The binder covered the edge of a β-strand and a neighbouring helix on its target, a UspA domain-containing protein. All structures and outcomes described here were computed, and none was checked by experiment.

Target sequence: MYEILVPLDDPDRADKQIESILDMPLQMDEVRVTLLHVFTDNPEGASVGQIESVHEAQDLLDDAGVETNLIERSGDPSTEIVEAARDLDADLIALAGRSRSPTGKAVFGSTTQRVILEAERPVVVQSVSE

Starting binder: HRRRENETEEERRRRRRRLKAELKEAPEELQEASGIEVKASFYPNGNVSILIDGKGLKPYKDDVARILRIYDEIN

In silico complex, binder last:
């Protein structure tokens, strides 16, 4: 199985993240996607909207015939992403690129660079369109 | 209305063309210097992806930061 770790932290873009993964040139019946949600010190990020977006992501993957797991962690996002990838022996980490929010704030901020530098495995950063 | 203010369509196309050229060159320069696989892919819908193999990247953190800044500006 080709193991892809997919951190999700923007409920408005989760479906587009999954669609970008499904567009990759992979044999999807040999792919397993592990969705990861990381709770920060501010638990308001685990809203009802985030729960629904995870279910939508799972549904998209199920419809495409992709095996799906969900895990949750607490702490610093870059640390927890790298540790989860190590624990799973993930073949790839797929990160969403910076989104254009009303404040211009990137979804991952500095997390993306830290994951790339610390993961010791392939990382893809994908822009997700509107 | 959440894009660059007052940028004309022509200015946006020129900016994106310049940034695409930079995002082709910077990954190639890093790969030549380090041997690390770095690939930028451009899609017809305007999406961009960057694949970086993370083994041995720490000495090149400034190069990675540059690639990510160019990536952010293309969006």
């Amino acid at each position: 199985m080709y193991e892809i770790l997919v951190p999700l932290d923007d409920p408005d873009r989760a479906d587009k993240q999954i669609e970008s993964i499904l567009d990759m040139p992979l044999q999807m019946d040999e792919v397993r996607v592990t969705l990861l949600h990381v709770f920060t010190d501010n638990p308001e990020g685990a809203s009802v909207g985030q729960i629904e977006s995870v279910h939508e992501a799972q549904d998209l993957l199920d419809d495409a015939g992709v095996e799906t797991n969900l895990i949750e962690r607490s702490g610093d996002p870059s640390t927890e992403i790298v540790e989860a990838a190590r624990d799973l022996d993930a073949d790839l980490i797929a990160l969403a690129g910076r989104s254009r929010s009303p404040t211009g704030k990137a979804v991952f901020g500095s997390t993306t660079q830290r994951v790339i530098l610390e993961a010791e495995r392939p990382v893809v950063v994908q822009s997700v369109s509107e | 209305h959440r894009r660059r203010e007052n940028e004309t369509e022509e200015e946006r196309r020129r900016r994106r063309r310049r940034l695409k050229a930079e995002l082709k060159e910077a990954p190639e320069e890093l790969q030549e210097a380090s041997g690390i696989e770095v690939k930028a892919s451009f899609y017809p819908n305007g999406n961009v992806s960057i694949l970086i193999d993370g083994k041995g990247l720490k000495p090149y953190k400034d190069d990675v930061a540059r690639i990510l800044r160019i990536y952010d500006e293309i969006n």

At the start, V48, I50 and I52 in the binder's second strand formed backbone hydrogen bonds with target S127, V125 and V123. The binder's second helix lay against target T112, Q113, I116 and L117, and the loop joining these two elements reached target E118, E120 and R121. Each mutant was built from and compared with the reference, meaning the best design up to that point.

## Mutant 1: K55M and Y71H

With K55M and Y71H, predicted affinity rose. In the binder's loop, methionine rested against target E120 as lysine had. In the second helix, tyrosine had touched target G97, V125 and S127 and hydrogen-bonded to the S127 backbone, whereas the smaller histidine lay against V125 and Q126. Binder L57 lost contact with target I116. Neither substitution could be credited alone, and both entered the reference.

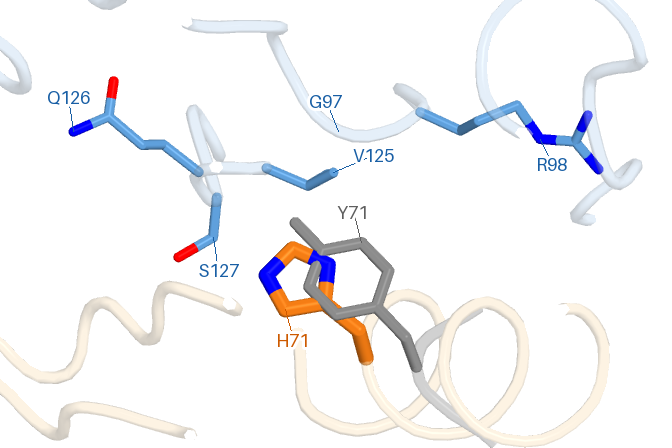
Y71H beside target G97, V125, Q126 and S127, with the old side chain gray, the new one orange and target residues blue. In every panel, a dashed line is a polar contact in that particular model; the text counts only contacts that most of the models share.

## Mutant 2: S49M, L51I and I52F

The modelled interface deteriorated sharply under S49M, L51I and I52F, all in the second strand. M49 reached beyond target Q126 to S20, M24 and V124, I51 firmed up a faint contact with V124, and F52 preserved the contacts with I116 and V123. However, binder H71 left target V125 and Q126, and the loop's contacts rearranged. The added bulk may have disturbed the overall fit.

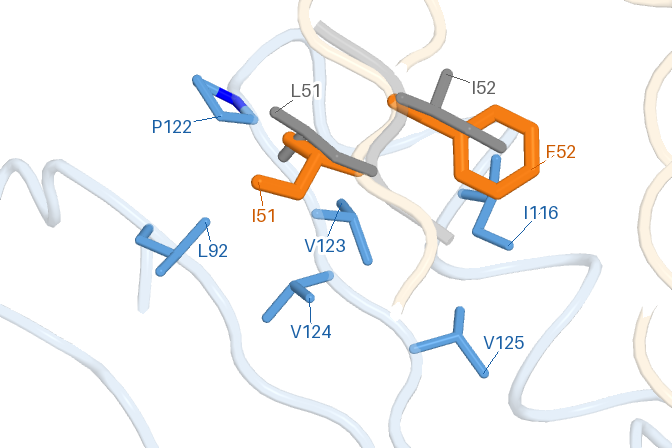
I52F and L51I near target I116, V123 and V124.

## Mutant 3: M55H

M55H left predicted affinity essentially unchanged. Histidine maintained the loop's contact with target E120 and added a hydrogen bond to its backbone. That bond brought no clear benefit, so methionine stayed.

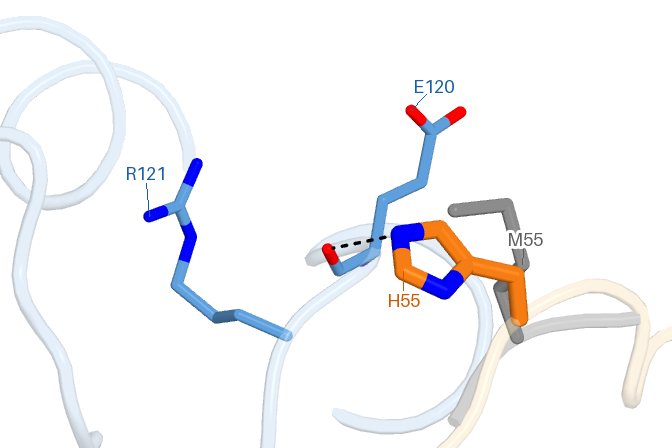
M55H beside target E120 and R121.

## Mutant 4: E22Q, I50V and M55R

Combining E22Q, I50V and M55R improved the modelled interface. Position 22, in the first helix, had no lasting target contact before or after. V50 retained the backbone bond to target V125, and R55 took over the contact with E120, whose negative charge could suit arginine.

Binder N47 gained a contact with target V128 and a hydrogen bond to the S129 backbone, and binder H71 bonded to the V125 backbone. Binder V48 lost one bond to target S127. All three substitutions were carried forward, their separate contributions unknown.

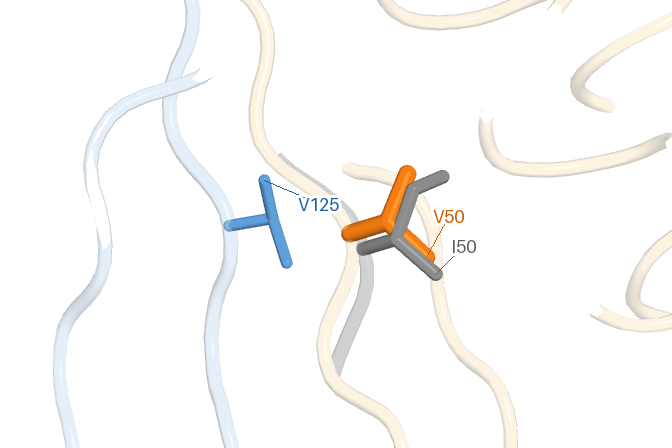
I50V beside target V125.

## Mutant 5: R69E

Predicted affinity fell with R69E. Neither side chain at this second-helix position touched the target consistently. Binder V48 regained its bond to target S127, but binder N47 lost V128 and S129, and binder N75 lost its bond to the S127 backbone. The charge reversal probably acted indirectly.

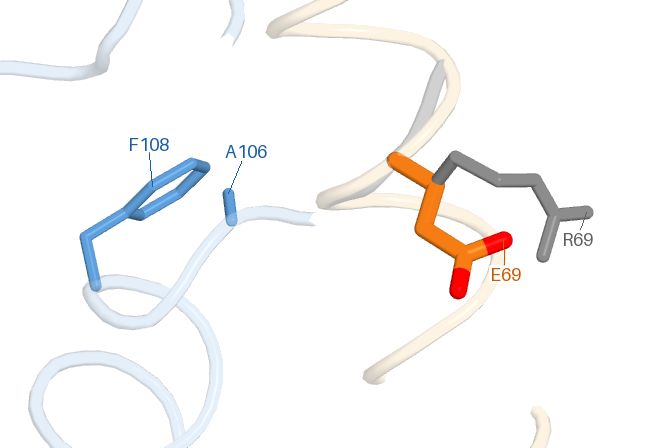
R69E with target A106 and F108.

## Mutant 6: A40P

A40P raised predicted affinity and joined the reference. Neither alanine nor proline at this first-strand position held a target contact, so the contacts did not explain the gain. Proline restricts the backbone and might have favored a useful binder shape.

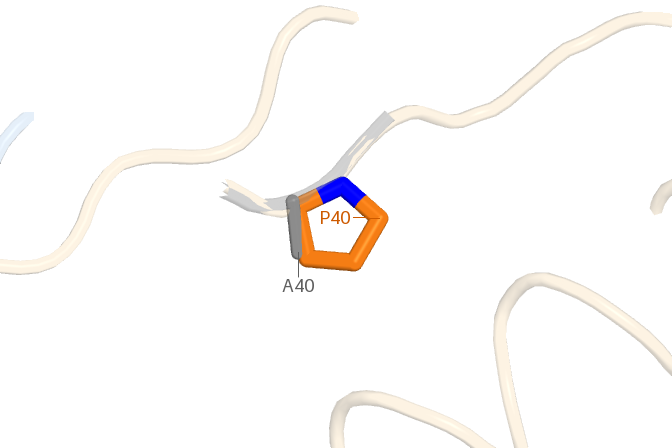
A40P, with no target residue close enough to be drawn.

## Mutant 7: N75F

N75F caused a large fall in predicted affinity. The binder's terminal asparagine had hydrogen-bonded to target S127 and its backbone while touching V128 and S129. Phenylalanine touched S127 and S129 without those bonds, and binder N47 also lost its bond to S129. A nonpolar ring was apparently a poor replacement for an amide among these serines.

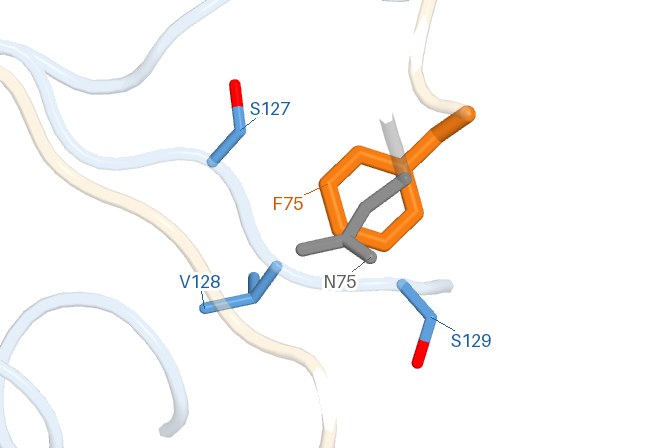
N75F beside target S127, V128 and S129.

## Mutant 8: E73F

After E73F, the modelled interface deteriorated severely. The second-helix glutamate had only grazed target R100 and K105, yet the mutant could not be placed on the target with confidence. Losing an acid near those basic residues, or exposing a hydrophobic ring, may have been responsible.

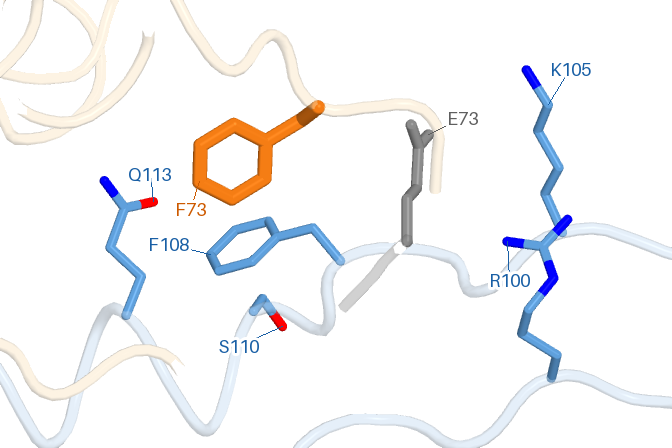
E73F, laid onto the reference pose, near target R100, K105 and F108.

## Mutant 9: R55K

Predicted affinity dropped steeply with R55K. Arginine had rested against target E120, which lysine scarcely reached. Binder K58 also lost its contact with target L117, and binder L68 with T112. Since both side chains are positive, arginine's reach or flat guanidinium group probably mattered beyond its charge.

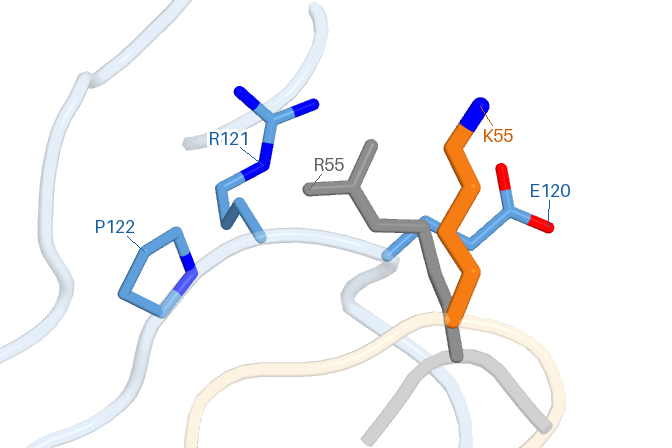
R55K near target E120, R121 and P122.

## Mutant 10: H1R and Y43I

H1R with Y43I made the modelled interface much worse. The first residue had no stable target contact in either form. In the first strand, tyrosine had brushed target D23 and M24, while isoleucine brushed D23 and Q126. Binder D72 gained a salt bridge to target R98, but binder N47 and N75 lost their bonds to the target backbone, as in mutant 5. The cause seemed indirect and could not be assigned to either substitution.

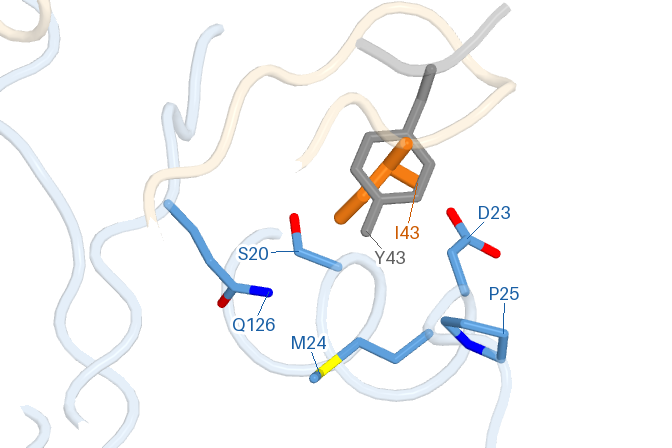
Y43I near target D23, M24 and Q126.

## Mutant 11: L51Y and D72F

Together, L51Y and D72F lowered predicted affinity greatly. Strand position 51 exchanged target V124 for L92 and P122, and helix position 72 exchanged G97 and R98 for A106 and F108. The binder shifted, moving its R55 from target E120 to P122 and breaking the backbone bond from its K61 to target Q113. The rings found hydrophobic partners and K61 gained a salt bridge to target E118, but apparently at the expense of a better placement.

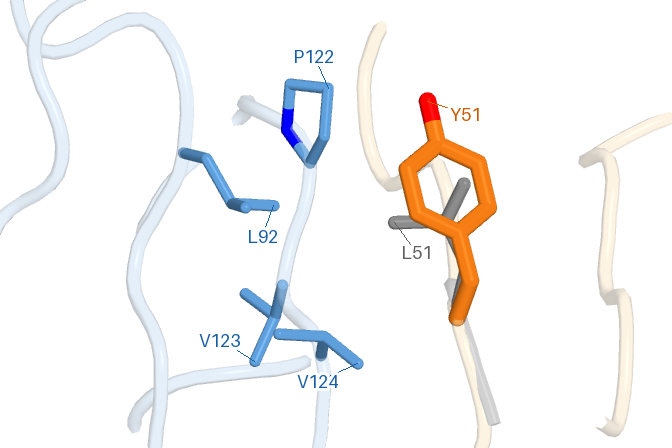
L51Y near target L92, P122 and V124.

## Mutant 12: N47Q, V48R and I52L

A severe deterioration of the modelled interface followed N47Q, V48R and I52L. The original strand residues had engaged target V128 and S129, S127, and I116 and V123, respectively. No reliable bound arrangement remained. Replacing β-branched valine and isoleucine may have destabilized the strand, although the three effects were inseparable.

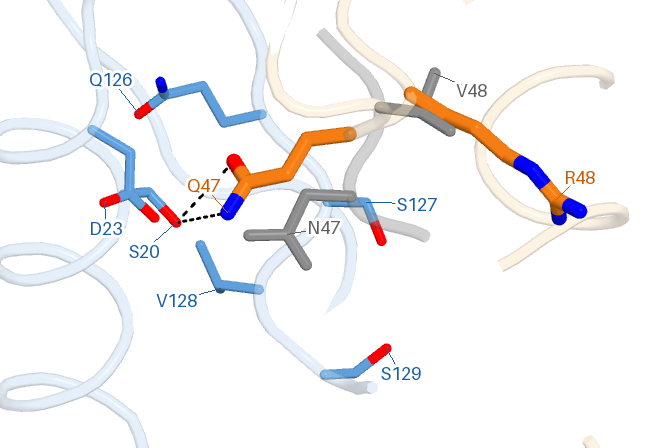
N47Q and V48R near target S127, V128 and S129.

## Mutant 13: N47Y and R55Q

Predicted affinity fell a long way with N47Y and R55Q. Binder N47 had held target V128 and S129 at one end of the paired strand, and binder R55 had met E120 beyond the other. With both replaced, the binder's position became uncertain, and either change could have been the cause.

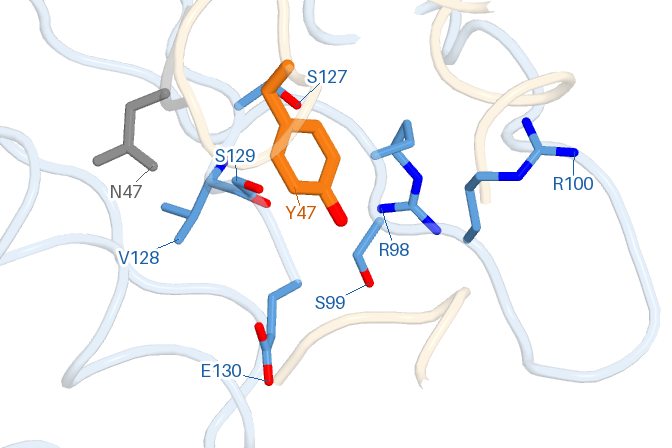
N47Y, laid onto the reference pose, near target S127, V128 and S129.

## Mutant 14: N47V

On its own, N47V sharply reduced predicted affinity. Valine only skimmed target S20 and S127, giving up asparagine's contact with V128 and bond to the S129 backbone. Binder V48 recovered a bond to S127, but binder N75 lost much of its hold on target S127 to S129. The two asparagines appeared to support each other.

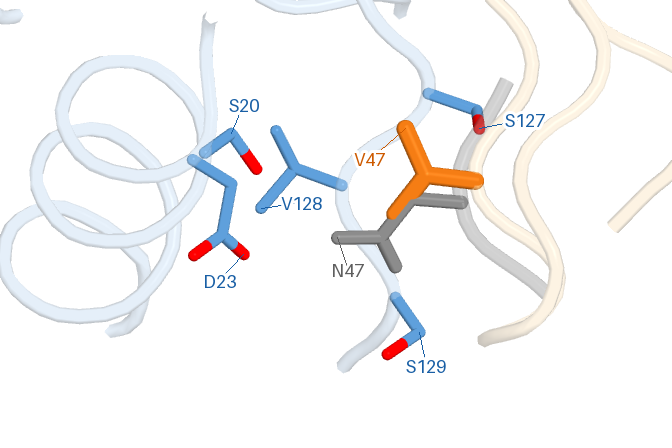
N47V near target S20, S127, V128 and S129.

## Mutant 15: D72N

The modelled interface deteriorated drastically with D72N. Aspartate in the second helix had lain against target G97 and R98, while the asparagine mutant had no dependable placement. The two side chains are similar in size, which suggested that negative charge near R98 mattered.

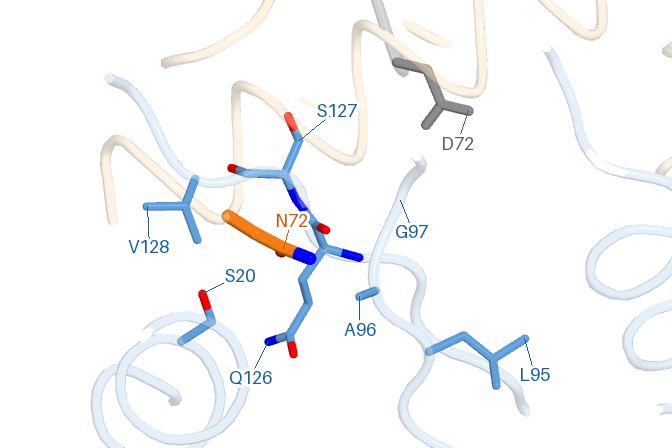
D72N, laid onto the reference pose, near target G97, Q126 and S127.

## Mutant 16: E5V and N75F

Pairing E5V with N75F produced a steep fall in predicted affinity. Loop position 5 made no persistent target contact either way. F75 lost asparagine's hydrogen bonds and touched only target S127, and binder N47 left V128. N75F alone had already caused a large loss, so the effect of E5V remained unclear.

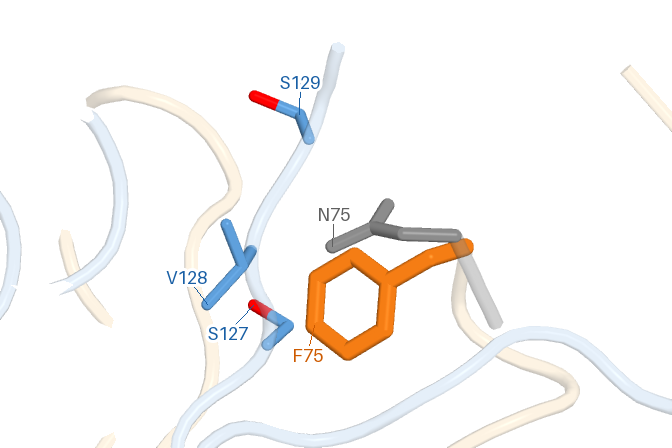
N75F near target S127, V128 and S129.

## Mutant 17: L51D

L51D sent predicted affinity far below the reference. Leucine had covered target V124, and with aspartate no convincing complex emerged. A short, charged side chain that disfavors strands was probably ill suited to this hydrophobic spot.

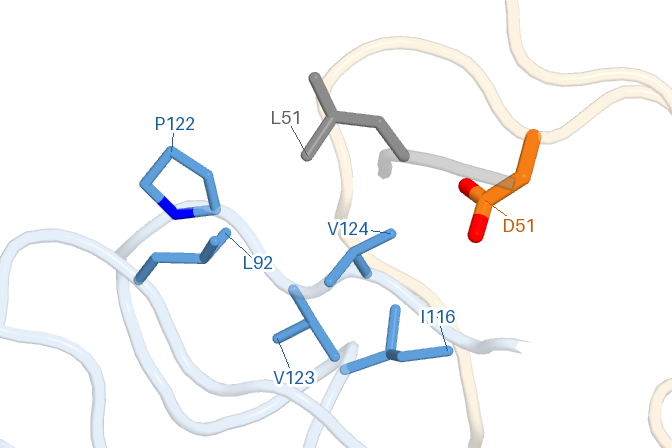
L51D, laid onto the reference pose, near target L92, P122 and V124.

## The resulting design

Mutant 6 was the best overall, carrying E22Q, A40P, I50V, K55R and Y71H. Its interface was confidently modelled, and its predicted affinity was far above that of the start.

Final binder: HRRRENETEEERRRRRRRLKAQLKEAPEELQEASGIEVKPSFYPNGNVSVLIDGRGLKPYKDDVARILRIHDEIN

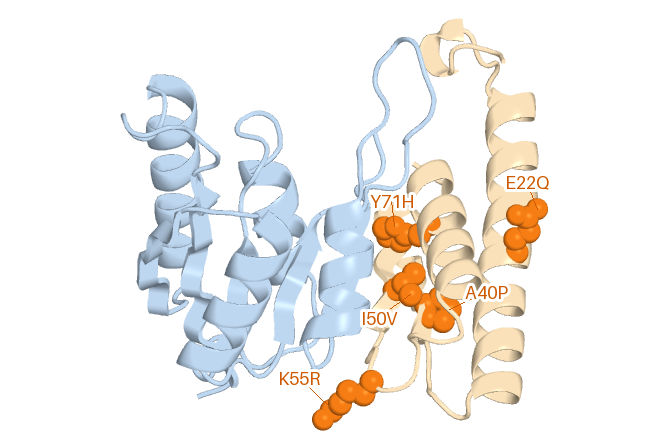
The final complex, with the target pale blue, the binder pale orange and side chains differing from the start shown as orange spheres.

## What the predictions favored

The predictions favored a binder strand with V48, V50 and I52 paired to the backbone of target S127, V125 and V123, and with hydrophobic L51 over V124. Binder I52, V64 and L68 covered target I116, although the latter two were never varied.

Around target S127 to S129, the models preferred the small hydrogen-bonding amides of binder N47 and N75, with H71 nearby bonding to the target backbone. They also favored acidic binder D72 beside target R98, and E73 near R100 and K105. Against target E120, arginine at binder position 55 fared much better than lysine. Away from the interface, P40 and R69 were worth keeping.

The changes to avoid were nonpolar replacements for the two asparagines, loss of either acid and an aspartate over target V124. Bulkier strand residues also fared poorly, though they were tried only in combinations, and new local contacts did not compensate when established ones were lost.